# Reading a minibinder interface on dephospho-CoA kinase

The target is bacterial dephospho-CoA kinase: MTISPVIPVCRLCGAEVTVSNTCSTGEIIVINGTCGSGKSTVAEILQDKGYLAIDGDCVIQSVRHKKGIKQYQWDELINEIACEIDILSLFGESFVLSHMILPGDLEKFIEIFKARNLRYKFILLKPEYQTAVARCQTRTCHTSITPEEWIKHFYDLLVYDNDNVDIVDNTNMTAYETAEAILTLPCRRNEK

The starting minibinder has 63 residues: QISRRELARFVSELAMIVYRLRRAADSPDAAAAAREARREMRELMKKYPDERVSSVIELFLEQ

Computed backbone of the complex, before any changes:
Amino acid sequence: MTISPVIPVCRLCGAEVTVSNTCSTGEIIVINGTCGSGKSTVAEILQDKGYLAIDGDCVIQSVRHKKGIKQYQWDELINEIACEIDILSLFGESFVLSHMILPGDLEKFIEIFKARNLRYKFILLKPEYQTAVARCQTRTCHTSITPEEWIKHFYDLLVYDNDNVDIVDNTNMTAYETAEAILTLPCRRNEK
Amino acid sequence: QISRRELARFVSELAMIVYRLRRAADSPDAAAAAREARREMRELMKKYPDERVSSVIELFLEQ
């Protein structure tokens, strides 16, 4: 006897759909940045405006906890985020992902979004470095304090040399002002 | 009726079940993984009593 998982496929576009035959035509806002950039707070404001939220740090913790392992592979995280997008698409068409995405992983996310016919914005929140450090160090979180050398390391690594990323300097902006600025930026759409 | 935060938690938990099921599809344990995934999905319906949750999970259980 052969056992194969049966995965629903969208009748309109042929993409895999985990639950429904409905194709997504919505949008995803990806809020990228180091600790202290404000990405989680901005994502919460967008969630209050109707966006369905995926928190990359929560996905990491869930993967580690559910698997009983302390380590994960980047491909596992990206695939889990894709699964969450597919499930969330049954509840709405607009998503916000808050996650630090390294330059080498950007194209993997674009491929996921294009395959799902999602319009997308990649936003890098990049306040002045001293502001990012101060925000990270003055915030209390229940998980851990990010050491400053890690903030600097990733702050210097989040450099993108393509037109798909919009940089927002939110040094002197409230989280609400930042969210409004993000909402005015154009989405990028799969032209195929 | 569950809250938006509870709905997000449900989606995360279901996504993990689906992810594990997809990973097991290429293994000799695929049938056992499918049975376990179905059991876990039924437990999610109990944990999150909401018509939207039940509707989503029943689509998976019909596969």

The site is mostly helical, with acidic target residues Glu76, Glu80 and Glu84 leading toward a hydrophobic patch of Ile87, Leu88, Leu90 and Phe91. The binder's first helix lies along it, and its third helix reaches the patch.

All structures and binding effects here are computed estimates awaiting experimental confirmation. Each step makes swaps in the parent sequence, meaning the best design so far.

## Step 1: Position 16

Swapping methionine 16 to lysine, in the first helix, favorably shifts predicted binding. Met16 packs against target Val63 and Lys66 and makes a backbone hydrogen bond to Glu80, whereas Lys16 has no steady partner. The benefit may be indirect: binder Arg23 no longer sits near the like-charged target Lys67, and binder Arg4 gains packing on Gly50 and Leu52. Lys16 carries forward.

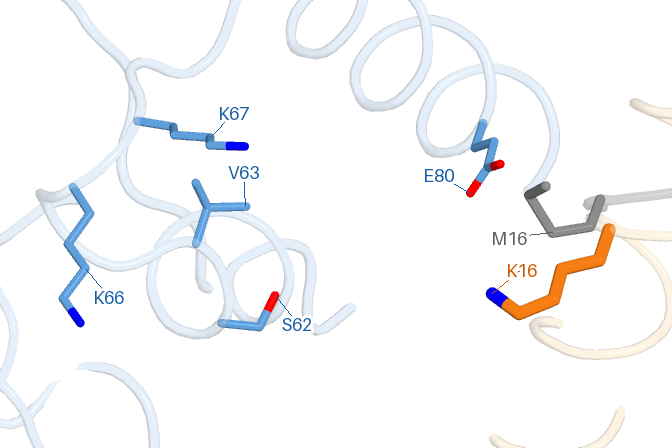
Methionine 16 (old, gray) to lysine (new, orange), with target residues in blue, including Val63, Lys66 and Glu80. Each close-up shows one of several predicted models, with close polar atoms joined by dashes; some don't hold up in repeat predictions, and the text doesn't count them.

## Step 2: Positions 5, 7 and 52

With arginine 5 to valine, leucine 7 to phenylalanine and arginine 52 to phenylalanine, the variant is predicted to bind far more weakly than the parent sequence. No reliable pose emerges. Valine cannot keep Arg5's salt bridge to target Asp48, and two new rings may crowd target Phe91, which Leu7 and Arg52 both touch. No single swap can be blamed.

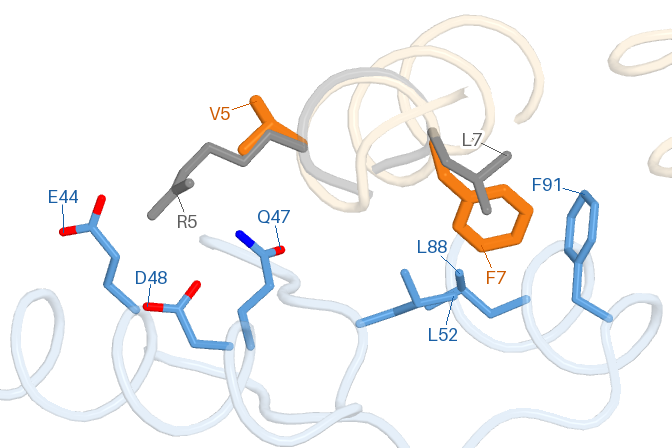
Arginine 5 to valine and leucine 7 to phenylalanine, overlaid on the earlier pose with target Asp48, Leu52 and Phe91.

## Step 3: Position 18

Changing valine 18 to phenylalanine produces much looser modelled binding, with no dependable placement. Val18, in the first helix, only grazes target Ile87. That might suggest room to fill, but the gap is probably too small for a ring.

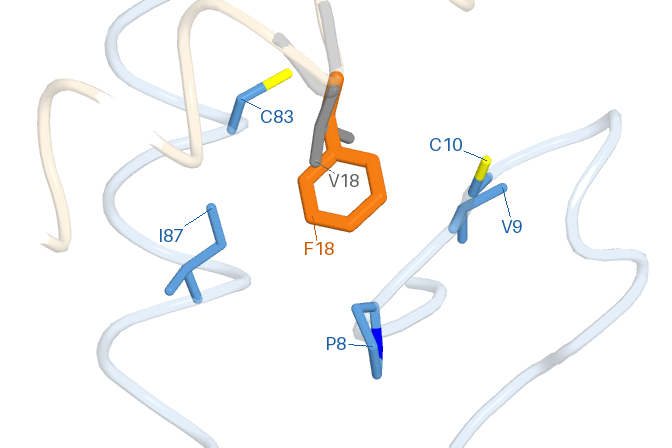
Valine 18 to phenylalanine, overlaid on the earlier pose with target Cys83 and Ile87.

## Step 4: Positions 8, 11 and 62

Our model suggests that alanine 8 to glutamine, valine 11 to threonine and glutamate 62 to aspartate together barely affect recognition. The pose shifts, and Gln8 hydrogen-bonds to target Gln47, which alanine only brushes. Thr11 keeps valine's packing on Ile87 and Leu88 while trading Glu84 for Phe91. Position 62 has no steady contact either way. The parent sequence stays.

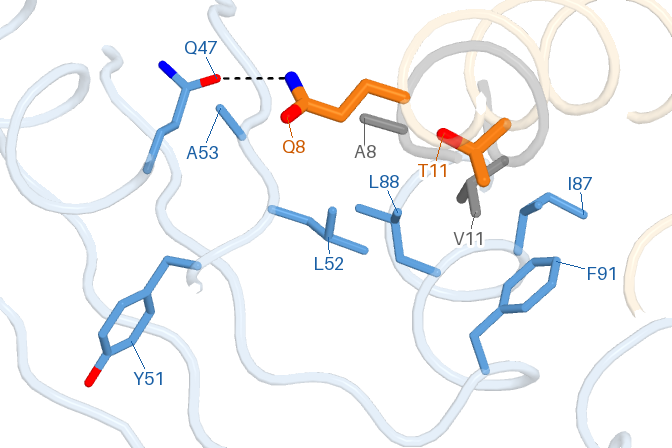
Valine 11 to threonine and alanine 8 to glutamine, with target Gln47, Ala53, Ile87 and Leu88.

## Step 5: Positions 56 and 60

Following valine 56 to aspartate and phenylalanine 60 to tryptophan, both in the third helix, the complex is predicted to be far less stable, and its pose is uncertain. Val56 rests on target Leu90 and Phe91, where burying a charge should be costly. Phe60 has no steady target contact, though a larger ring could also contribute to the loss.

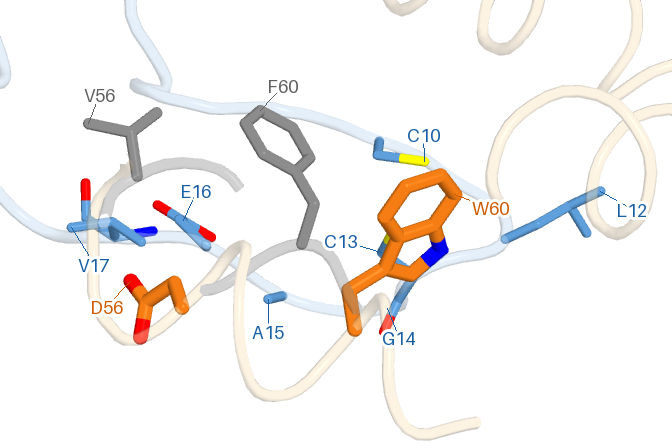
Phenylalanine 60 to tryptophan and valine 56 to aspartate, overlaid on the earlier pose with target Cys10, Leu12 and Val17.

## Step 6: Position 22

Swapping arginine 22 to glutamate shifts predicted binding very unfavorably, leaving no trustworthy pose. Arg22, in the first helix, packs on target Cys83 and forms a salt bridge with Asp86. Reversing the charge plausibly turns that attraction into repulsion.

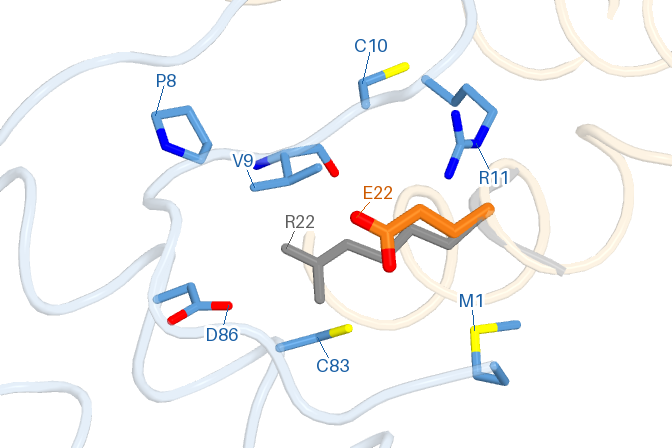
Arginine 22 to glutamate, overlaid on the earlier pose with target Cys83 and Asp86.

## Step 7: Positions 8, 58 and 59

With alanine 8 to glutamine, glutamate 58 to glutamine and leucine 59 to valine, the variant is predicted to bind more tightly than the parent sequence. Gln8 reaches beyond alanine to hydrogen-bond with target Gln47 and the Ala53 backbone, and packs on Leu52. Position 58 still has no steady partner, but Val59 gains one in target Pro8.

As the pose shifts, binder Arg52 pairs with Glu93 and binder Phe60 settles on Ile87. Since Gln8 also appears in a neutral variant, the credit belongs to the set. All three swaps carry forward.

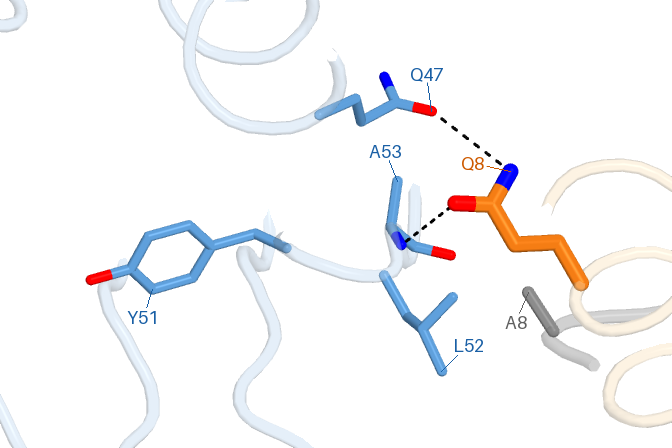
Alanine 8 to glutamine, with target Gln47, Leu52 and Ala53.

## Step 8: Position 62

Changing glutamate 62 to aspartate produces roughly equivalent predicted binding. Glu62, in the third helix, only skims target Arg11, and the shorter aspartate has no lasting contact. This peripheral touch seems to matter little, and Glu62 stays.

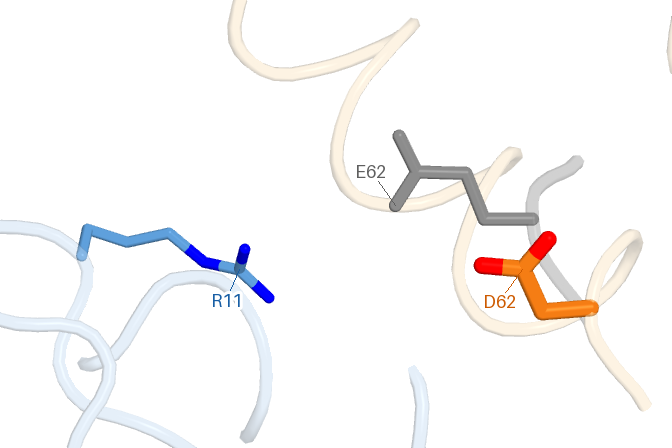
Glutamate 62 to aspartate, with target Arg11.

## Step 9: Positions 8 and 59

Our model suggests that glutamine 8 to arginine with valine 59 to leucine strongly hinders recognition. Arg8 keeps the bond to the target's Ala53 backbone and adds a salt bridge to Glu84, but gives up Gln47 and Leu52. Leu59 loses Pro8 and merely grazes Leu90, while binder Phe60 leaves Ile87. The new salt bridge apparently cannot repay these combined losses.

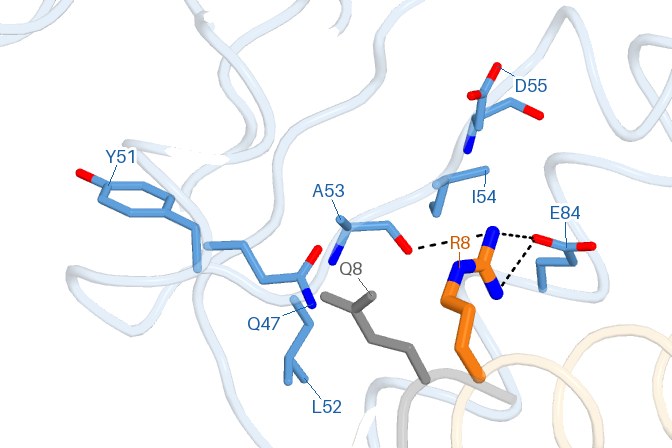
Glutamine 8 to arginine, with target Gln47, Ala53 and Glu84.

## Step 10: Positions 16, 52 and 60

Following lysine 16 to arginine, arginine 52 to leucine and phenylalanine 60 to methionine, the modelled complex is much less stable. Arg16 gains packing on target Cys58, but Leu52 loses arginine's contacts with Phe91 and Glu93. Of phenylalanine's partners, Pro8, Ile87 and Leu90, Met60 keeps only the last. In the shifted pose, binder Leu7 and Phe10 also leave Phe91. Thinner cover of the hydrophobic patch probably outweighs the polar bonds gained elsewhere.

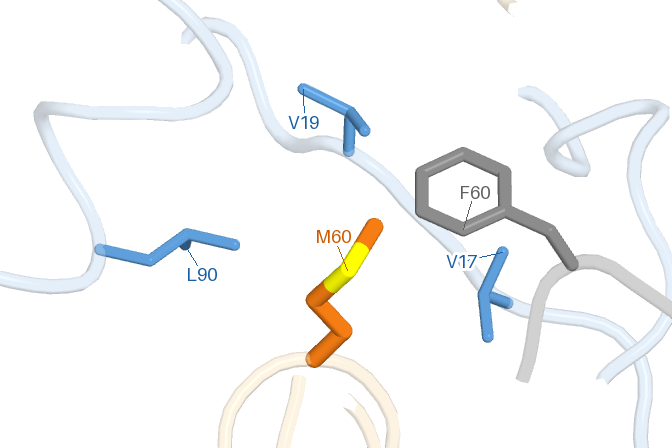
Phenylalanine 60 to methionine, with the old binder overlaid on the new pose beside target Val17, Val19 and Leu90.

## Step 11: Position 19

Swapping tyrosine 19 to arginine, in the first helix, moves predicted binding sharply in the unfavorable direction. Tyr19 lies across target Asn79, Glu80 and Cys83. Arginine forms salt bridges to Glu80 and Glu84, but the pose shifts, the Asn79 and Cys83 packing disappears, and binder Arg23 approaches the like-charged Lys66. Even on this acidic surface, a broad ring seems more useful than a complementary charge.

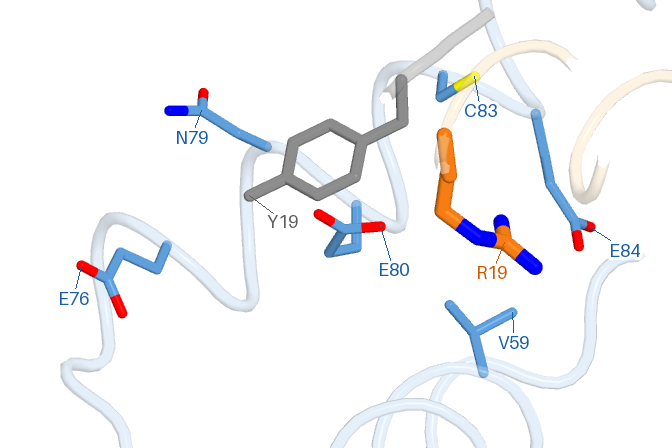
Tyrosine 19 to arginine, with target Asn79, Glu80, Cys83 and Glu84.

## Step 12: Position 22

With arginine 22 to asparagine, the variant is expected to bind far more weakly than the parent sequence. Short, neutral asparagine avoids arginine's like-charge encounter with target Arg116, but loses Cys83 and Asp86 and only brushes Ser4, Pro5 and Val6. The pose shifts, and binder Ala15 and Tyr19 lose packing too. Together with the glutamate result, this suggests a need for length and positive charge.

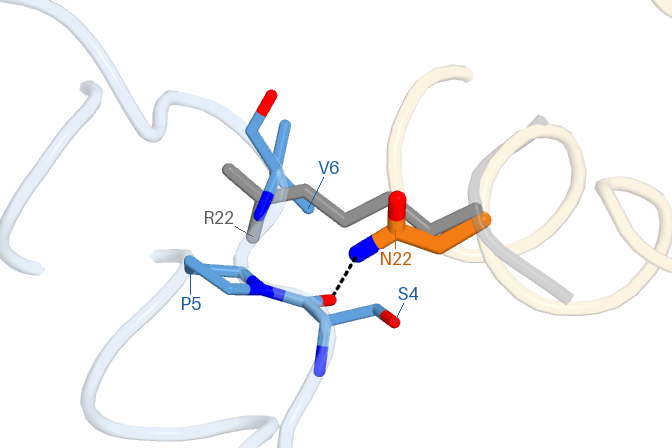
Arginine 22 to asparagine, with the old binder overlaid on the new pose beside target Ser4, Pro5 and Val6.

## Step 13: Positions 11 and 53

Changing valine 11 to threonine and valine 53 to tyrosine produces tighter predicted binding. Threonine, similar in shape but more polar, keeps target Ile87 and Leu88 and trades Phe91 for Glu84. Position 53 has no steady target contact before or after.

The pose shifts: binder Arg4 leaves Gly50 for Gln47 and a salt bridge with Asp48, binder Leu7 gains Leu88, and binder Gln8 loses its bond to Ala53. This reseating may explain the gain, though neither swap is isolated. Both carry forward.

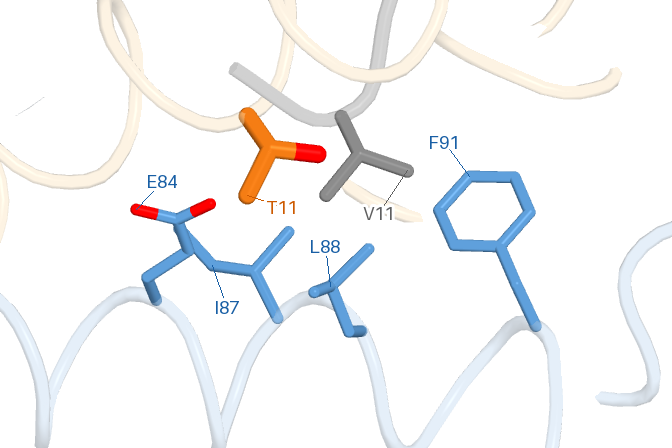
Valine 11 to threonine, with target Glu84, Ile87, Leu88 and Phe91.

## Step 14: Position 12

Our model suggests that serine 12 to glycine leaves recognition essentially unchanged. Ser12, in the first helix, lightly touches target Cys58, and glycine just as lightly touches Glu84. The hydroxyl seems dispensable, but the parent sequence stays.

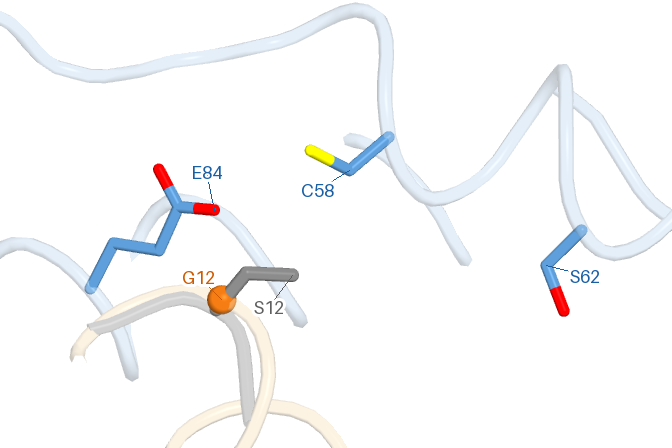
Serine 12 to glycine, with target Cys58, Ser62 and Glu84.

## Step 15: Positions 1, 7 and 12

Following glutamine 1 to alanine, leucine 7 to alanine and serine 12 to tyrosine, the complex is predicted to be far less stable, with no convincing pose. Alanine cannot supply Gln1's side-chain hydrogen bonding at target Thr2 or match Leu7's reach to Ile3, Leu88 and Phe91. Tyrosine may also crowd the surface near Cys58. These effects cannot be separated.

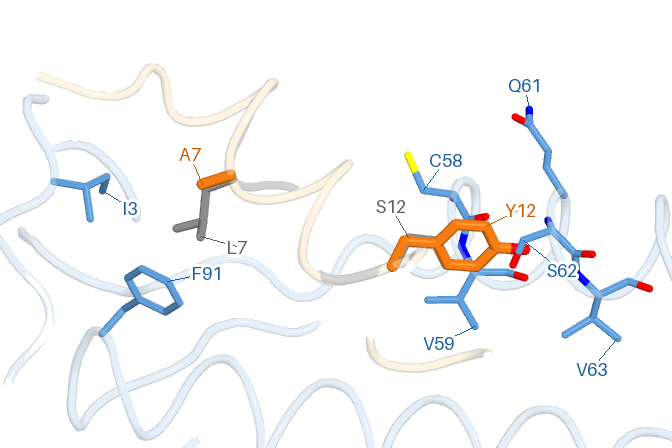
Leucine 7 to alanine and serine 12 to tyrosine, overlaid on the earlier pose with target Ile3, Cys58 and Phe91.

## What this target wants

The best design comes from step 13: QISRRELQRFTSELAKIVYRLRRAADSPDAAAAAREARREMRELMKKYPDERYSSVIQVFLEQ

It carries Gln8, Thr11, Lys16, Tyr53, Gln58 and Val59. Its modelled interface is confident, and its predicted binding is far better than the starting design's.

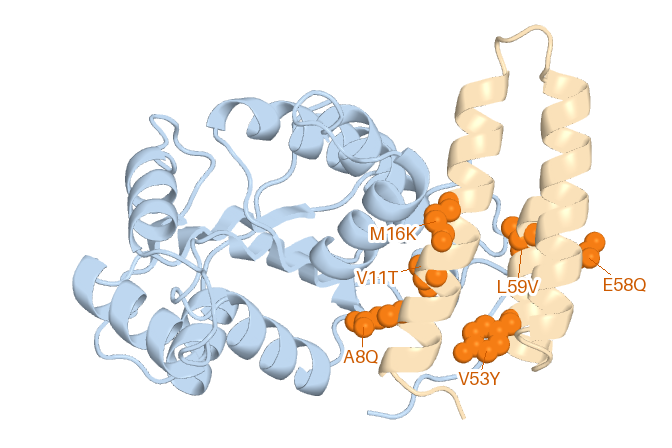
The final complex, with the target pale blue, the binder pale orange and side chains that differ from the start as orange spheres.

The predictions favor hydrophobic cover of target Ile87, Leu88, Leu90 and Phe91 by binder Leu7, Phe10, Leu14, Val56, Val59 and Phe60, with compact Thr11 at the border near Glu84. Around target Cys83 they favor small side chains at binder positions 15 and 18, an aromatic ring at 19, and arginine at 22 to reach Asp86. Binder Arg4 and Arg23 add salt bridges to Asp48 and Glu76.

The predictions argue against bulk at 18, shortening or reversing the charge at 22, and trading Tyr19's packing for salt bridges. Less certainly, because those swaps come in groups, they discourage charge at 56 and reduced packing at 7 or 60.